# Fitting a nanobody to a bacterial 4a-hydroxytetrahydrobiopterin dehydratase

This site on bacterial 4a-hydroxytetrahydrobiopterin dehydratase mixes nonpolar side chains with charged ones and with the polar backbone at the end of the chain. A binder must cover the greasy parts while compensating any polar group that it cuts off from water.

Target sequence: MSWIEKDGALEREFKFRDFSEAWAFMSRVALLAEAQDHHPEWSNVYNCVSIRLTTHDAGGLTDKDRKLAEAIDAL

Starting nanobody: QVQLVESGGGLVQPGGSLRLSCVASGFDTFTFSLASMGWFRQAPGKEREGLSRIDGIDPSITSYSDSVKGRFTISRDNAKNTVYLQMNSLKPEDTAVYYCARIRGMYLSPDGDPLWGQGTQVTVSS

Here is the predicted structure of the unmutated complex.
């Protein structure tokens, strides 16, 4: 599944076997976000992680969103 | 674009050794150091089988399928964006196409949308 551009944001859902795998993925995303100084809007329900990337100061998408999305895809 | 490219396959006699390499291109070194990697294989007419997994954050955390435990060793060099599979004491039943994979989960499983390499053939024959 790929990122969907919607209302000035990139959105993607990730599904895992269980909560432990979802949490491990989120923990790695958190490290990427901190390294890039760009943080997602996200939620988690059991094995599903929903991520939304946008640049609030710009009111829409910027290269920061695209770079973080690319790094998340590589995890 | 991220890609995984395996190398080091070939023909080897039973009891021999091979070392497979998998270079991850399109990953920056930091992202690669977070990603968990694995090796899988597929023999003709069979499903893809998980062989070994190495954790990204803590590469001392490794796992192996029972079929290869004690004979195969996974390792990685994060500075080179590379993962390795050292295969010792090879048997004819190890004949297969070997695939490197980026694994999103903590289990040695093809689930979870892995990123697959193109594969390298290993043939063990006298």
């Amino acid at each position: 599944m790929s990122w969907i551009e919607k209302d000035g944001a990139l959105e993607r859902e990730f599904k895992f076997r269980d909560f432990s795998e979802a949490w491990a993925f989120m923990s790695r995303v958190a490290l990427l976000a901190e390294a890039q100084d760009h943080h997602p809007e996200w939620s988690n329900v059991y094995n599903c992680v929903s991520i939304r990337l946008t640049t609030h100061d710009a009111g829409g998408l910027t290269d920061k969103d695209r770079k973080l999305a690319e790094a998340i895809d590589a995890l | 674009q991220v890609q995984l490219v395996e190398s080091g396959g070939g023909l080897v006699q039973p009891g021999g050794s091979l070392r497979l390499s998998c270079v991850a291109s399109g990953f920056d070194t930091f992202t690669f150091s977070l990603a968990s990697m694995g090796w899988f294989r597929q023999a003709p007419g069979k499903e893809r089988e998980g062989l070994s997994r190495i954790d990204g954050i803590d590469p001392s955390i490794t796992s192996y399928s029972d079929s290869v435990k004690g004979r195969f060793t996974i390792s990685r060099d994060n500075a080179k964006n590379t993962v390795y599979l050292q295969m010792n004491s090879l048997k004819p039943e190890d004949t297969a196409v070997y695939y490197c994979a980026r694994i999103r989960g903590m289990y040695l499983s093809p689930d979870g949308d892995p990123l697959w390499g193109q594969g390298t053939q290993v043939t063990v024959s006298s």

However reasonable they seem, the structures and binding effects described here are computed, not measured. Numbering runs sequentially along each chain and follows no antibody scheme. Each trial alters the incumbent, the best design so far, in its binding loops (CDRs) and is compared with it.

## Trial 1: R to L at position 104

What happens when leucine replaces the binder's R104 in CDR3?

Result: The modelled interface deteriorates. R104 lies against target F14, F16 and L75 and hydrogen-bonds to the backbone of I72, D73 and L75. Leucine removes a positive charge near target R12, but its side chain cannot form those bonds, which probably matters more. The variant has no reliable pose.

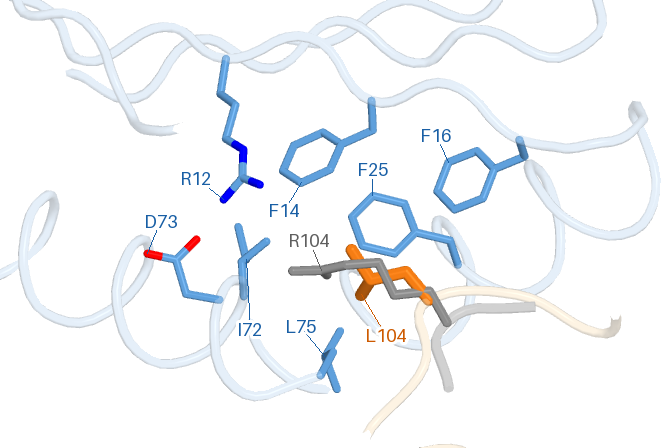
R to L at position 104 near target R12, F14, F16 and L75, with the old side chain gray, the new one orange and target residues blue. The close-ups each come from a single predicted structure, whose polar contacts are dashed; only those that persist from model to model count as bonds in the text.

## Trial 2: R to I at position 104

How does isoleucine fare in the same place?

Result: The change is predicted to destabilize the complex. Its contacts are uncertain, but isoleucine, like leucine, has no side-chain hydrogen-bond donor to offer the target backbone.

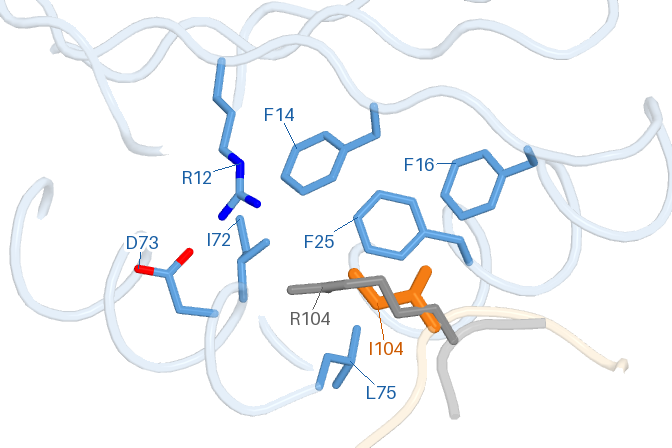
R to I at position 104, beside target F14, I72, D73 and L75.

## Trial 3: R to M at position 102

What does methionine do in place of the binder's R102, also in CDR3?

Result: The modelled interface deteriorates. R102 rests on target L75 and hydrogen-bonds to the backbone of D73, A74 and L75, the last residues of the chain. The variant cannot be placed confidently, plausibly because methionine offers length without arginine's charge or donors.

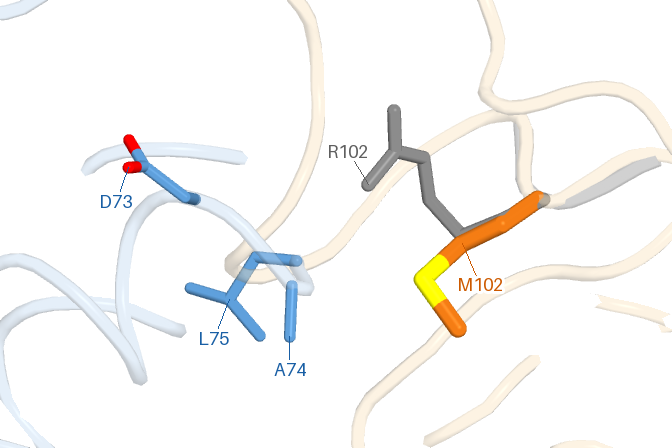
R to M at position 102, overlaid on the incumbent's pose with target D73, A74 and L75.

## Trial 4: R to V at position 102

And if valine takes that position?

Result: Valine is predicted to destabilize the complex. No dependable pose emerges, but a short nonpolar side chain would presumably forfeit the same backbone bonds.

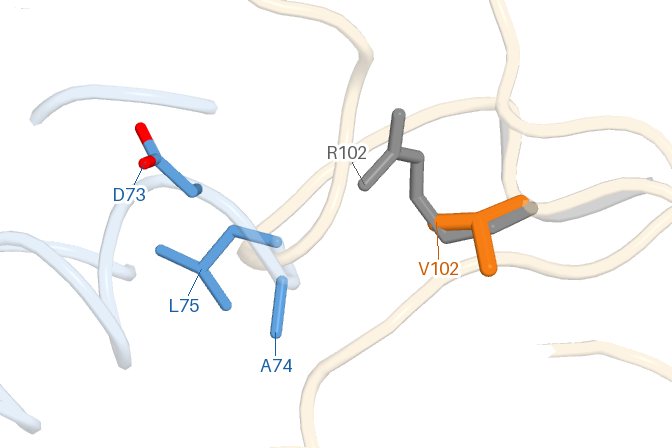
R to V at position 102, overlaid on the incumbent's pose near target D73, A74 and L75.

## Trial 5: L to F at position 34 and D to Y at position 55

What follows when aromatic rings enter both CDR1 and CDR2?

Result: With this pair, the modelled interface deteriorates. Binder L34 nestles among target L31, L32 and L75, while binder D55 forms a salt bridge with target R28. Phenylalanine may crowd the leucines and tyrosine gives up the charge, but the new geometry is uncertain and neither change can be blamed alone.

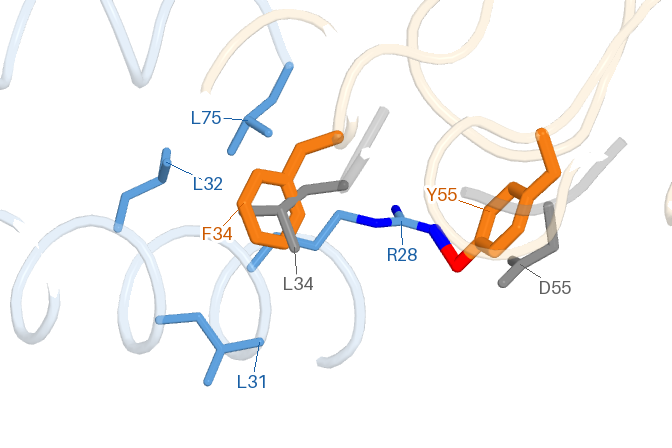
L to F at position 34 and D to Y at position 55, with target R28, L31, L32 and L75.

## Trial 6: R to H at position 104

How does histidine, a polar ring, compare with the binder's R104?

Result: It is predicted to destabilize the complex, so the starting design remains the incumbent. The pose is again unresolved. Histidine can donate hydrogen bonds but is shorter and mostly neutral, suggesting that arginine's reach or charge matters here.

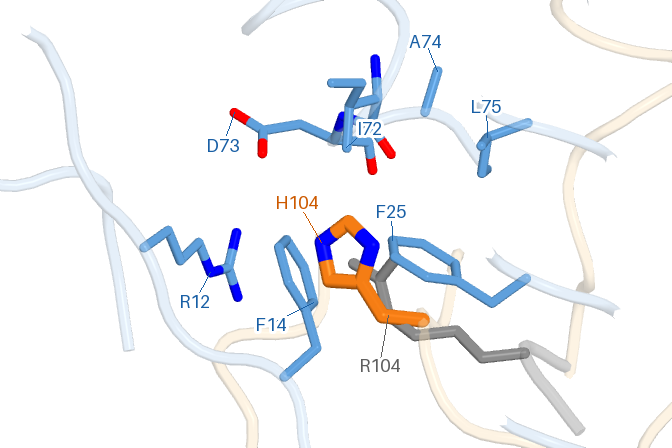
R to H at position 104, among target F14, F25, D73 and L75.

## Trial 7: M to F at position 106

What comes of exchanging this CDR3 methionine for phenylalanine?

Result: The modelled interface improves, and F106 is carried forward. Like methionine, it contacts target S20 and E21 and hydrogen-bonds to E21 through its backbone. It also reaches target A24, and this wider coverage of the helix probably explains the gain.

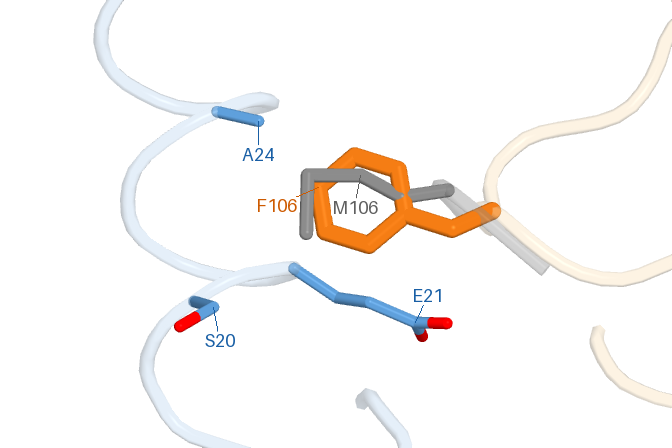
M to F at position 106, against target S20, E21 and A24.

## Trial 8: D to T at position 113

What if threonine stands in for the binder's D113 in CDR3?

Result: The change is predicted to destabilize the complex severely and is dropped. D113 touches target M1 and forms a salt bridge with target R12. Neutral threonine cannot supply that pairing, and the variant lacks a trustworthy pose. The aspartate may also ease repulsion between target R12 and binder R104.

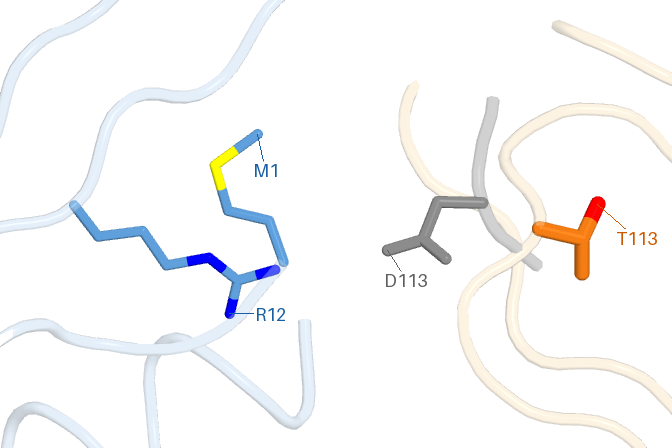
D to T at position 113, with target M1 and R12.

## Trial 9: S to E at position 109

How does the design respond to glutamate at this CDR3 position?

Result: Glutamate is predicted to stabilize the complex and joins the incumbent. Serine only grazes target R17, whereas E109 forms a salt bridge with it. Added length and negative charge appear to suit this loop arginine.

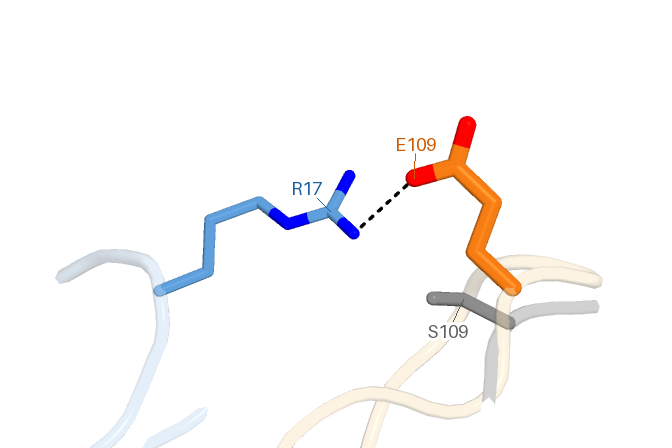
S to E at position 109, beside target R17.

## Trial 10: L to N at position 34

What is the effect of asparagine in place of the binder's L34?

Result: The modelled interface deteriorates sharply, and leucine stays. L34 hydrogen-bonds through its backbone to target R28 and sets its side chain against target L31, L32 and L75. Asparagine's placement is uncertain, but its amide, though similar in size, would probably find few partners among those leucines.

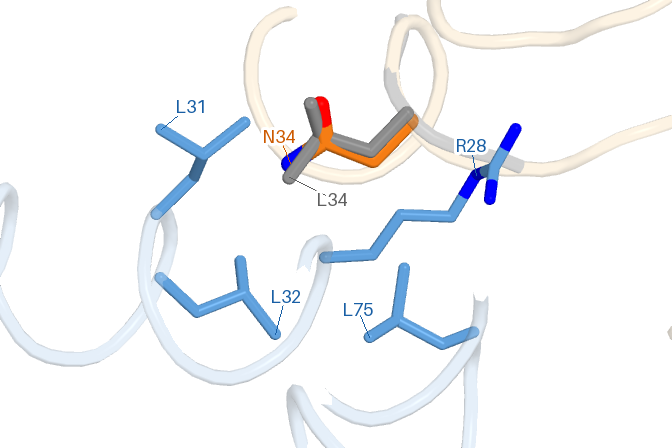
L to N at position 34, overlaid on the incumbent's pose with target R28, L31, L32 and L75.

## Trial 11: G to D at position 112

What happens when this CDR3 glycine becomes aspartate?

Result: The modelled interface improves, and D112 is adopted. Glycine has no consistent target contact, and aspartate only brushes target K15. Elsewhere, binder R104 gains packing against target L75, while binder T31 and R102 lose contacts with target A74. These shifts do not clearly explain the gain.

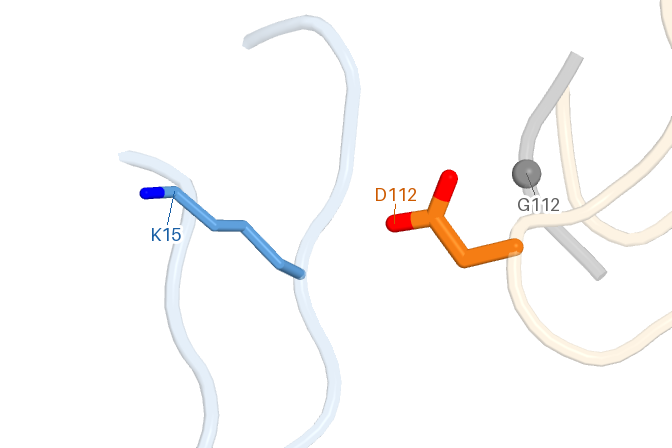
G to D at position 112, near target K15.

## Trial 12: D to S at position 112

Does it matter if serine replaces that aspartate?

Result: The modelled interface is essentially unchanged, and the incumbent keeps D112. Both residues merely skim target K15, so negative charge seems unnecessary. Either side chain may restrain the loop more than glycine does.

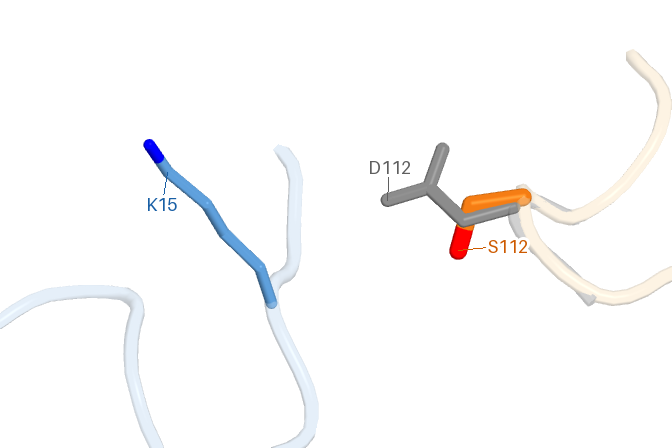
D to S at position 112, near target K15.

## Trial 13: Y to E at position 107 and D to G at position 112

What if CDR3 takes glutamate at 107 and returns to glycine at 112?

Result: Together the changes are predicted to destabilize the complex, and neither is kept. E107 lies against target R17 as tyrosine does, while G112 loses the faint contact with target K15. Binder R104 loses its packing on target L75, although binder A35 gains contact there and R102 regains its bond to target A74. Trial 11 suggests that glycine contributes to the setback; glutamate's share is unknown.

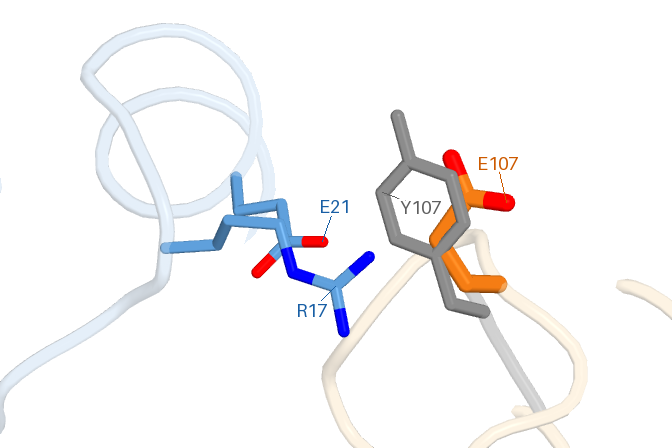
Y to E at position 107, with target R17 and E21.

## Trial 14: Y to G at position 107

What does removing the binder's side chain at 107 do?

Result: Predicted stability stays about level, and Y107 remains. Tyrosine leans on target R17, whereas glycine makes only glancing contact with target E21. The ring apparently adds little on balance.

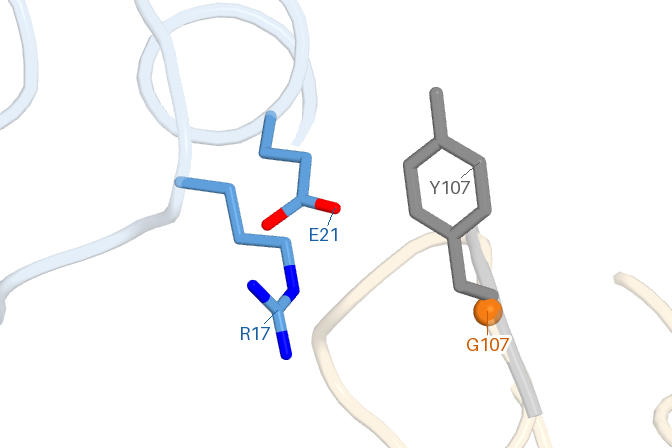
Y to G at position 107, with target R17 and E21.

## Trial 15: F to Y at position 27 and D to Q at position 112

How do tyrosine in CDR1 and glutamine in CDR3 fare together?

Result: The pair is predicted to stabilize the complex, and both enter the incumbent. Y27 keeps the ring contact with target A74 and adds a hydrogen bond to its backbone. Q112, like aspartate, hardly meets target K15, and binder A35 gains contact with target L75. The new bond is a plausible cause, but neither change is tested alone.

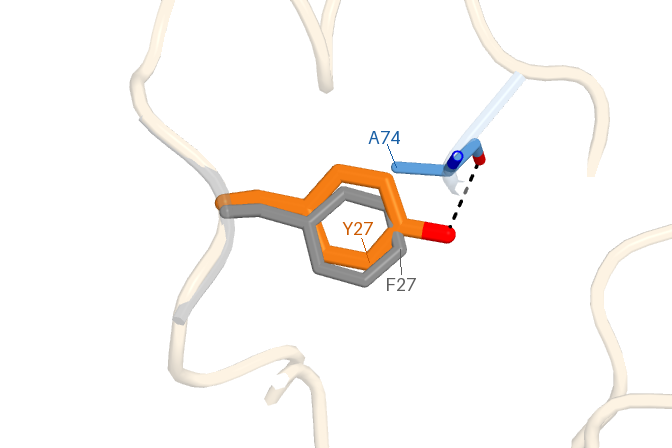
F to Y at position 27, beside target A74.

## Trial 16: Y to T at position 27 and Q to H at position 112

What about threonine and histidine at those same positions?

Result: The modelled interface deteriorates greatly, so the incumbent stands. T27 loses the hydrogen bond and most of the contact with target A74, which binder V2 now touches. H112 settles against target K15 and F16, while binder R104 loses packing on target L75. Losing the tyrosine may be costly, but histidine could also disturb CDR3.

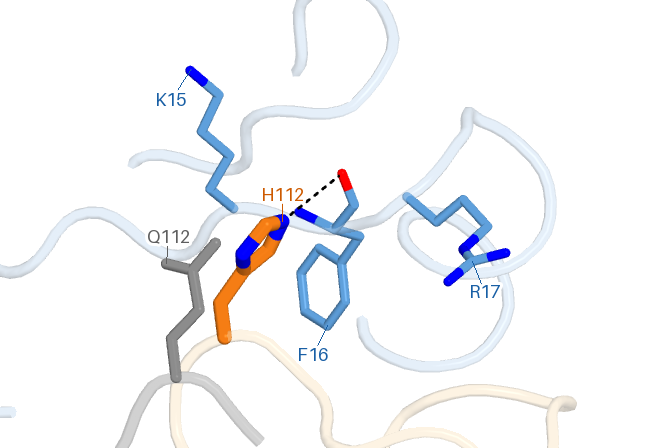
Q to H at position 112, with target K15, F16 and R17.

## What does this target want from a binder?

The best design comes from trial 15, with a confidently modelled interface that is greatly improved over the start. It carries F to Y at position 27, M to F at position 106, S to E at position 109 and G to Q at position 112.

Final sequence: QVQLVESGGGLVQPGGSLRLSCVASGYDTFTFSLASMGWFRQAPGKEREGLSRIDGIDPSITSYSDSVKGRFTISRDNAKNTVYLQMNSLKPEDTAVYYCARIRGFYLEPDQDPLWGQGTQVTVSS

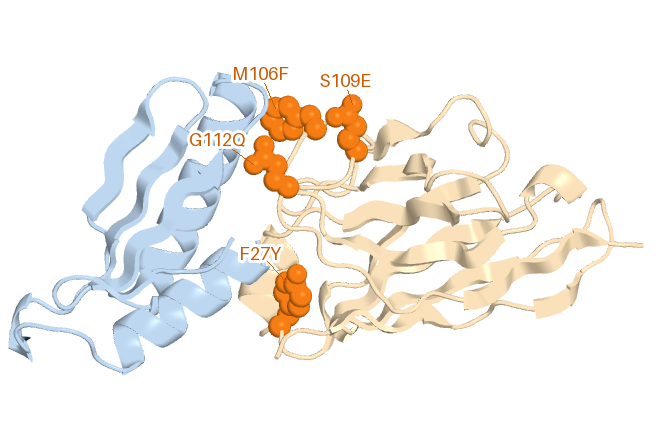
The final complex, with the target pale blue, the binder pale orange and side chains that differ from the start as orange spheres.

The predictions favor arginines at binder positions 102 and 104, bonding to the backbone at the target's chain end. They favor leucine at 34 against the target's leucine patch, and phenylalanine at 106 along the helix bearing A24. Acidic side chains suit the target's arginines: binder D113 pairs with R12, E109 with R17 and, though never tested alone, D55 with R28.

Tyrosine at binder position 27 and glutamine at 112 are favored as a pair. Aspartate or serine at 112 also appears preferable to glycine, while the ring at 107 seems dispensable. The models argue against replacing either anchoring arginine with a nonpolar residue, putting a polar amide at 34, or removing the charge at 113.